# Side-chain variants of a nanobody against phosphoribosyl-ATP pyrophosphatase

The site on this phosphoribosyl-ATP pyrophosphatase, from Pseudomonadota, presents a mixed chemical problem. Its mostly helical surface carries many carboxylates, a few basic groups, and exposed aliphatic and aromatic side chains. A binder has to cover nonpolar surface while compensating any charges it shields from water.

Target sequence: MNNPNDIDFLLELEAVIESRKNANTDDSYTAELFAGGPTRIAQKIGEEGVELALAAVQGQRDEIVGEAADLIYHLLVLLKSQDLSLVDVVNELRARHR

Starting nanobody sequence: QVQLQESGGGLVQAGGSLRLSCTTSGFTSRRLEASWFRQAPGEEREFVGAIAKSGGSTDYADSVKGRFTISRDNAKNTFYLQMNSLKTEDTAVYYCAAVDLWLLVTDLYPMYWGQGTQVTVSS

Numbering is sequential along each chain and follows no antibody scheme. All structures and outcomes here come from computational prediction, and none from measurement.

In the starting model, the nanobody's CDR2 faces the acidic region around target Glu51 and Glu67, while CDR3 lies against target Tyr29, Tyr73 and the loop containing Asp27. Each variant mutates the incumbent, the best nanobody so far, and is compared with it.

(1) The first variant has asparagine in place of Met111, a CDR3 residue that lies against target Asp27, Ser28, Tyr29 and Glu32 and shares a backbone hydrogen bond with Asp27. The result is a predicted loss, and the starting design remains the incumbent. No reliable binding geometry emerges. A short polar amide probably cannot cover the surface that the long, flexible methionine spans.

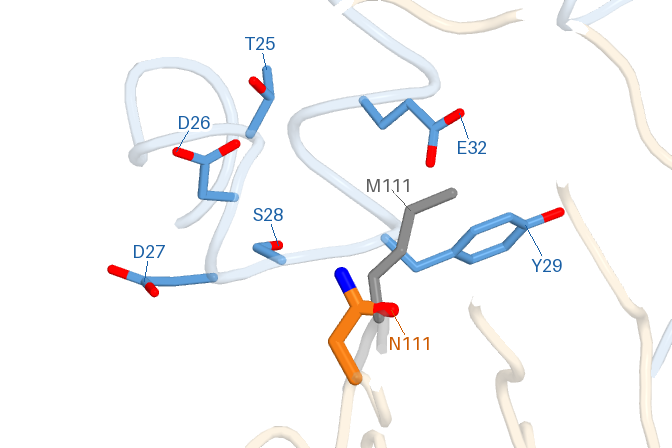
Asparagine in place of Met111 near target Asp27, Tyr29 and Glu32, with the old side chain gray, the new one orange and target residues blue. Throughout, dashed lines are the polar contacts of just the one model drawn; the discussion ignores those that don't recur across predictions.

(2) Two CDR3 mutations come together: isoleucine in place of Asp107, which has no consistent target partner, and asparagine in place of Pro110, which grazes target Asp27. The pair is expected to reduce affinity and is not kept. The complex is too uncertain to assign new contacts, and the sparse original ones explain little. A change in loop shape is possible, but neither mutation can be singled out.

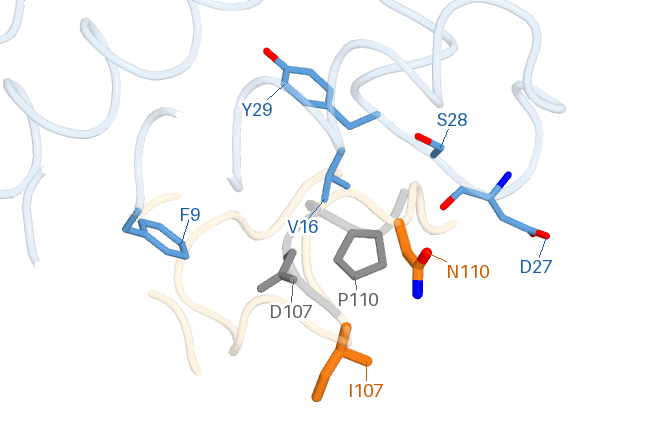
Isoleucine in place of Asp107 and asparagine in place of Pro110, laid onto the incumbent's pose near target Val16, Asp27 and Tyr29.

(3) Threonine in place of Leu101 alters a CDR3 side chain that rests on target Tyr29. A predicted loss follows, so leucine stays. The variant cannot be placed with confidence, but threonine is shorter and more polar, and plausibly offers the aromatic ring less nonpolar surface.

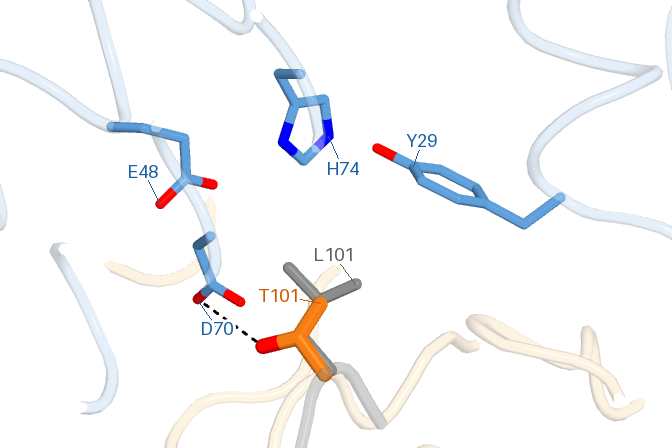
Threonine in place of Leu101, with target Tyr29, Glu48, Asp70 and His74.

(4) In CDR2, lysine stands in place of Ser54, which hydrogen-bonds to target Glu51. This mutation is expected to enhance affinity, and the variant becomes the incumbent. Lys54 lies along target Glu51 and Glu67 and forms salt bridges with Glu63 and Glu67. Its length and positive charge likely let it engage carboxylates beyond the reach of serine.

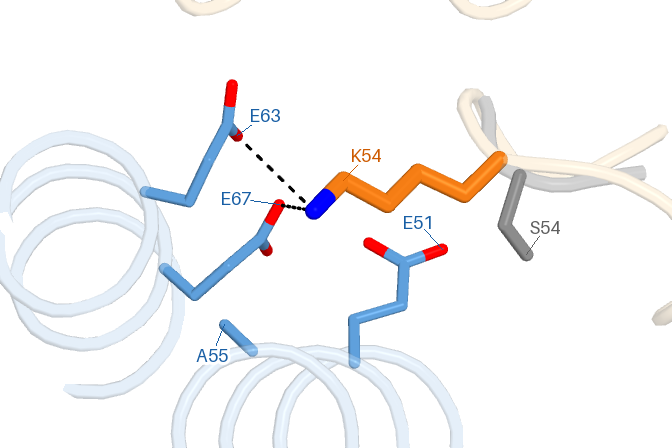
Lysine in place of Ser54, with target Glu51, Glu63 and Glu67.

(5) This variant carries isoleucine in place of Leu101, which in the new incumbent touches target Tyr29 and Asp70. The predicted loss is large, and leucine is retained. No dependable model of the contacts results. Because the two residues are isomers, shape is the likely issue: isoleucine, like threonine, branches next to the backbone and may fit this space poorly.

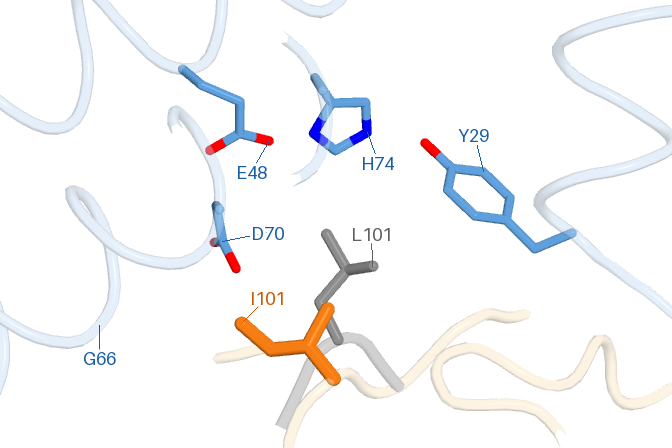
Isoleucine in place of Leu101, with target Tyr29, Asp70 and His74.

(6) Valine in place of Arg31 in CDR1 accompanies glutamate in place of Asp107 in CDR3. In the incumbent, Arg31 forms salt bridges with target Glu63 and Glu67, and Asp107 now pairs with target Arg20. Affinity is expected to fall sharply, and both mutations are dropped. The binding geometry is unresolved. Valine cannot form ion pairs, and the longer glutamate may misplace its charge, but their shares of the loss cannot be separated.

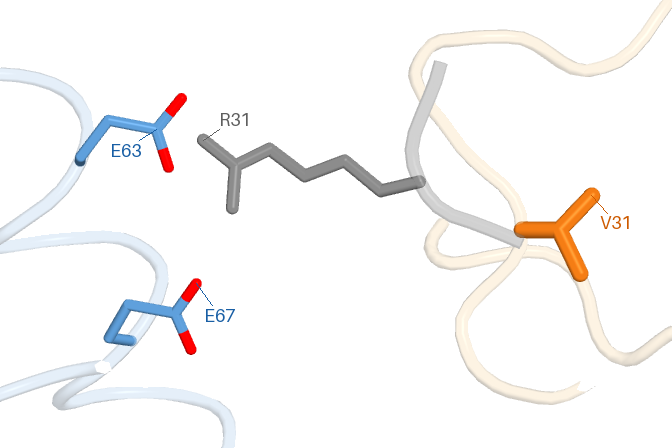
Valine in place of Arg31, with target Glu63 and Glu67.

(7) Tryptophan in place of Glu33 changes a CDR1 residue that packs and forms a salt bridge with target Lys44, while sitting near the like charges of target Glu47 and Glu48. A large predicted loss leaves the incumbent unchanged. Without a trustworthy structure, the reason is conjectural: losing the ion pair, adding a bulky indole, or both may outweigh any relief from repulsion.

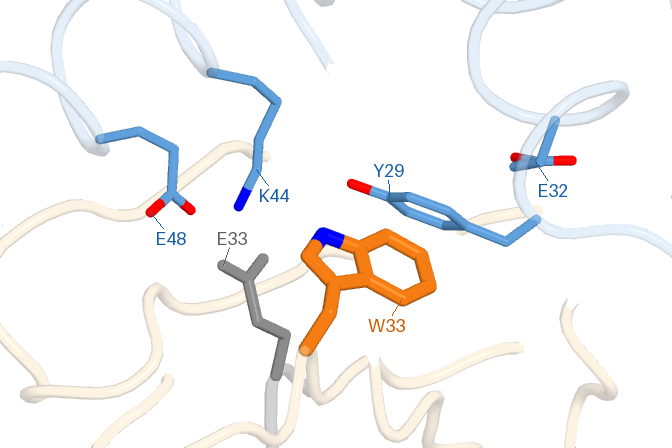
Tryptophan in place of Glu33, with target Tyr29, Lys44 and Glu48.

(8) Serine in place of Arg31 is a single mutation of the CDR1 partner of target Glu63 and Glu67. It is expected to reduce affinity, and arginine stays. Ser31 makes no persistent contact with the target, which suggests that the long cationic side chain contributes through its salt bridges.

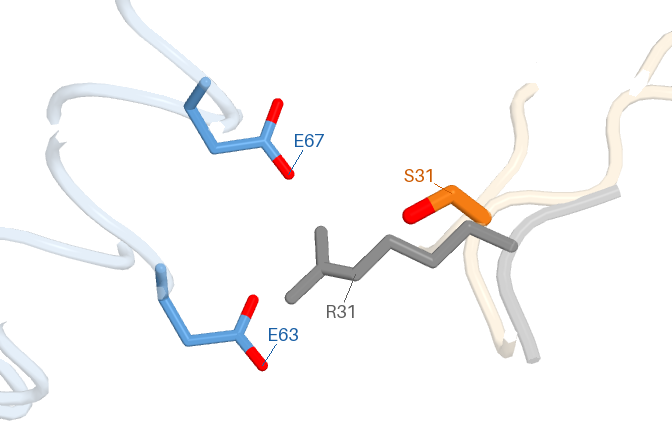
Serine in place of Arg31, with target Glu63 and Glu67.

(9) Here CDR3 has tyrosine in place of Trp102, which touches target Gly66 in the starting model but has no stable contact in the incumbent. The outcome is a predicted gain, and Tyr102 is carried forward. Tyrosine also finds no lasting partner, and binder Lys53 loses its packing against target Glu51. The contacts do not explain this gain.

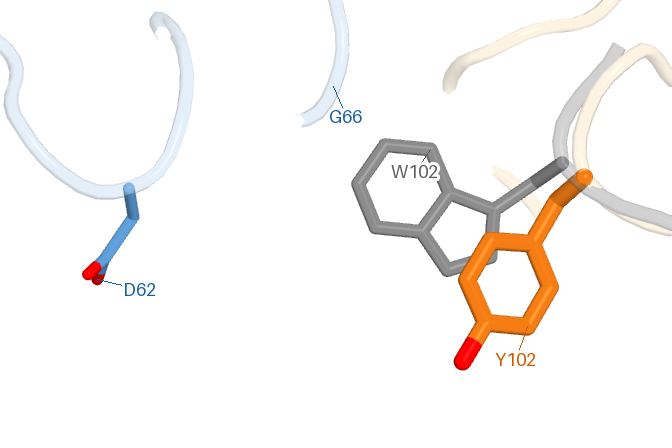
Tyrosine in place of Trp102, with target Asp62 and Gly66.

(10) Methionine in place of Leu101 puts an unbranched chain at the position that meets target Tyr29 and Asp70. The mutation is expected to reduce affinity greatly and is set aside. Met101 keeps the Tyr29 contact but not the one with Asp70. Binder Leu108 also parts from target Thr30, and binder Met111 no longer packs against target Asp27. Together with the threonine and isoleucine results, this suggests that leucine's particular shape helps seat CDR3.

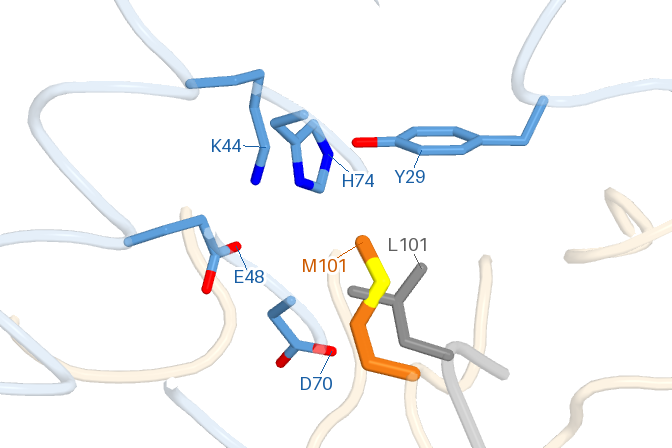
Methionine in place of Leu101, with target Tyr29, Asp70 and His74.

(11) This variant combines aspartate in place of Val99 with tryptophan in place of Leu108, both in CDR3. Val99 touches target Tyr29, and Leu108 sits among target Val16, Ile17, Thr30 and Tyr73. The combination gives a large predicted loss and is not adopted. Its contacts cannot be modelled reliably. A carboxylate may be costly to bury and an indole may overfill the leucine's space, so either could be responsible.

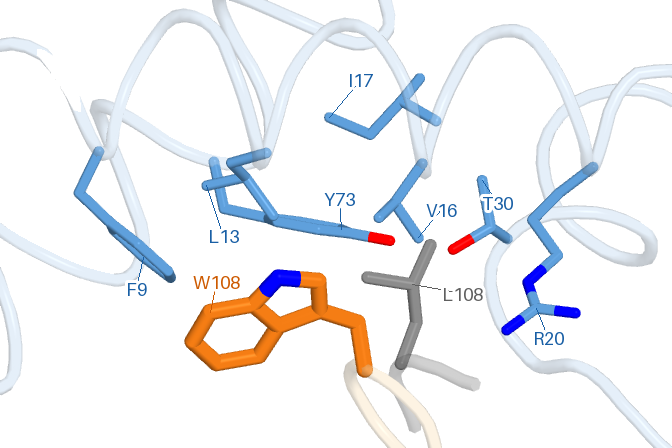
Tryptophan in place of Leu108, with target Val16, Ile17, Thr30 and Tyr73.

(12) The same two packing positions now take alanine in place of Val99 and asparagine in place of Leu108. Predicted affinity drops steeply, and the incumbent stands. Ala99 still reaches target Tyr29, whereas Asn108 holds none of the leucine's contacts. Binder Leu104 gains packing against target Tyr73, but binder Met111 loses its backbone hydrogen bond to target Asp27. The pattern points to lost hydrophobic packing at position 108, although that mutation is not tested alone.

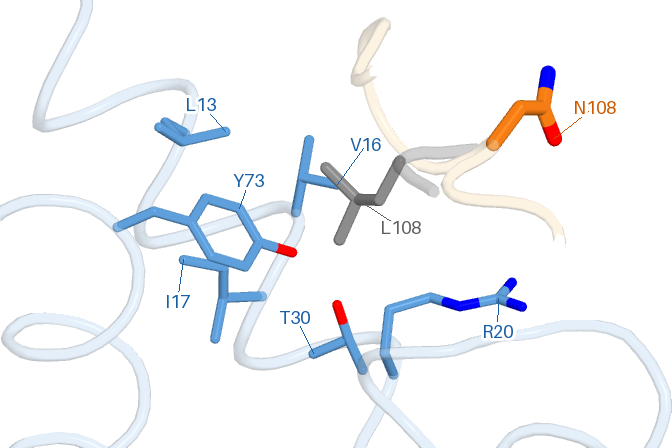
Asparagine in place of Leu108, with target Val16, Ile17, Thr30 and Tyr73.

(13) Valine in place of Leu104 shortens a CDR3 side chain that lightly brushes target Leu13 and Tyr73. The result is a large predicted loss, so leucine is kept. Val104 has no regular target contact. Binder Leu108 gains a contact with target Arg20, but binder Asp59 loses its salt bridge to target Arg40, and binder Met111 its packing against target Asp27. The local contacts hardly account for so large an effect, which may reflect a wider shift of the interface.

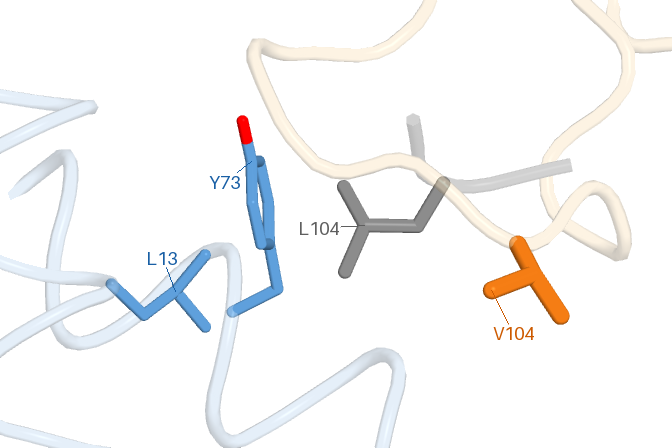
Valine in place of Leu104, with target Leu13 and Tyr73.

(14) Near the end of CDR3, isoleucine in place of Pro110 joins glutamate in place of Met111. The proline skims target Asp27, while the methionine contacts target Asp27, Tyr29 and Glu32 and makes the backbone hydrogen bond. Together they are expected to reduce affinity substantially, and neither is retained. No convincing complex is obtained. Glutamate may be repelled by the nearby carboxylates, and removing proline may loosen the loop, but the effects are confounded.

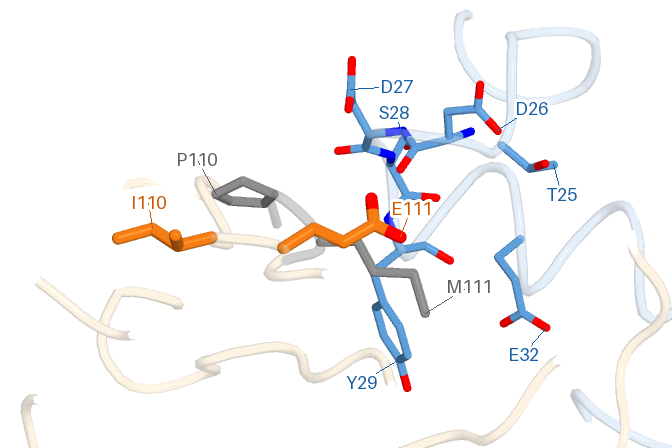
Isoleucine in place of Pro110 and glutamate in place of Met111, laid onto the incumbent's pose near target Asp27, Tyr29 and Glu32.

(15) Arginine in place of Lys54 is paired with isoleucine in place of Leu101. The lysine touches target Glu51 and bridges to Glu63 and Glu67, while the leucine meets target Tyr29 and Asp70. A large predicted loss keeps the incumbent in place. The new contacts are uncertain. Ile101 alone gives a large loss in variant 5 and may suffice here, so little can be concluded about arginine.

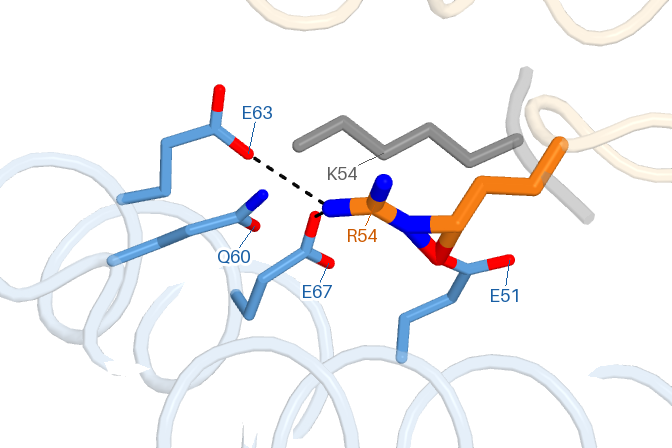
Arginine in place of Lys54, with target Glu51, Glu63 and Glu67.

(16) This variant has histidine in place of Gly55 in CDR2 and alanine in place of Tyr102 in CDR3. Neither original residue consistently touches the target. The pair yields a predicted gain and enters the incumbent. His55 hydrogen-bonds to target Glu51 through both backbone and side chain and packs against Glu51 and Leu54, while Ala102 remains unengaged. The polar imidazole ring is a plausible source of the gain, though a contribution from alanine cannot be excluded.

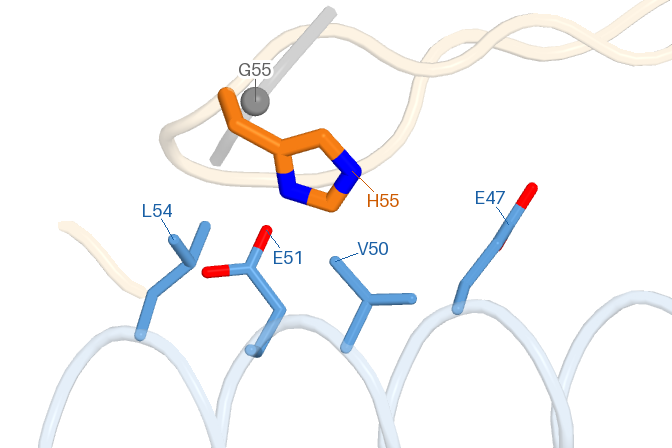
Histidine in place of Gly55, with target Val50, Glu51 and Leu54.

(17) Phenylalanine in place of Ser57 enlarges a CDR2 residue that lies against target Glu47. The mutation is expected to enhance affinity and is carried forward. Phe57 spreads across target Glu47, Val50 and Glu51, although binder Ala52 gives up its contact with Glu47. The ring probably covers the valine and the methylene groups of the glutamates, which provide nonpolar surface even on an acidic helix.

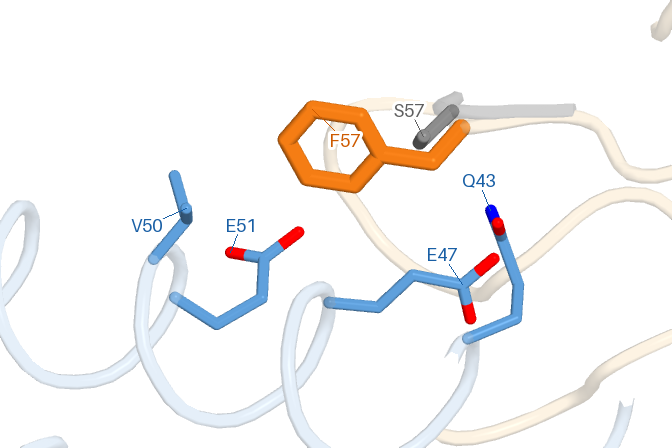
Phenylalanine in place of Ser57, with target Glu47, Val50 and Glu51.

(18) Arginine in place of Phe57 brings a positive charge to the position covering target Glu47, Val50 and Glu51. The predicted loss is large, and phenylalanine stays. Arg57 touches only Glu47 and forms no salt bridge. Binder Thr58 loses its backbone hydrogen bond to target Gln43, and binder Asp59 its salt bridge to target Arg40. Broad packing appears to matter more here than complementary charge.

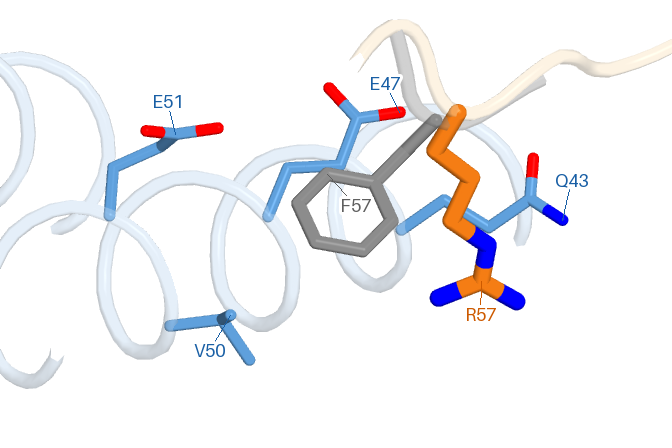
Arginine in place of Phe57, with target Gln43, Glu47, Val50 and Glu51.

The best design overall is variant 17, which carries Lys54, His55, Phe57 and Ala102. It shows a large predicted gain over the starting nanobody, and its interface is modelled with confidence.

Final sequence: QVQLQESGGGLVQAGGSLRLSCTTSGFTSRRLEASWFRQAPGEEREFVGAIAKKHGFTDYADSVKGRFTISRDNAKNTFYLQMNSLKTEDTAVYYCAAVDLALLVTDLYPMYWGQGTQVTVSS

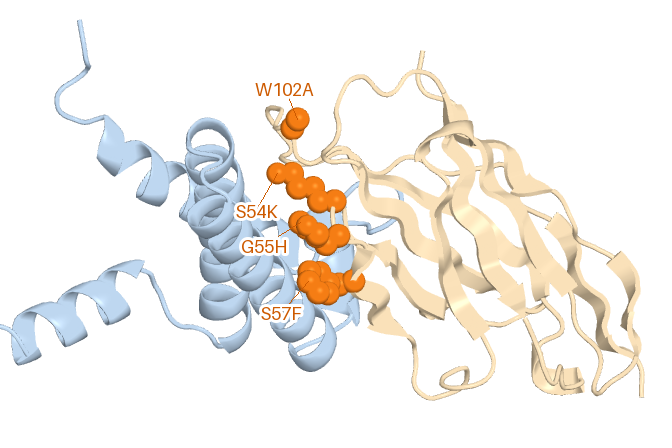
The whole final complex, with the target pale blue, the nanobody pale orange and the side chains that differ from the start as orange spheres.

The predictions favor long, positively charged side chains facing the cluster of target Glu63, Glu67 and Asp70, supplied by binder Arg31, Lys53 and Lys54. Along the helix bearing target Glu47 to Leu54, they favor phenylalanine at binder position 57 and, less certainly, a hydrogen-bonding histidine at 55. Acidic residues suit the target's basic groups, with binder Glu33 paired to target Lys44 and binder Asp59 to target Arg40.

In CDR3, the predictions favor closely fitting nonpolar residues: binder Val99, Leu101 and Met111 around target Tyr29, binder Leu108 against target Val16, Ile17 and Tyr73, and leucine at binder position 104. Position 102 does not appear to need a large ring. Single mutations argue against threonine, isoleucine or methionine at 101, valine at 104, asparagine at 111, serine at 31, tryptophan at 33 and arginine at 57. The evidence against changing positions 99, 107, 108 and 110 comes only from paired mutations and is less specific.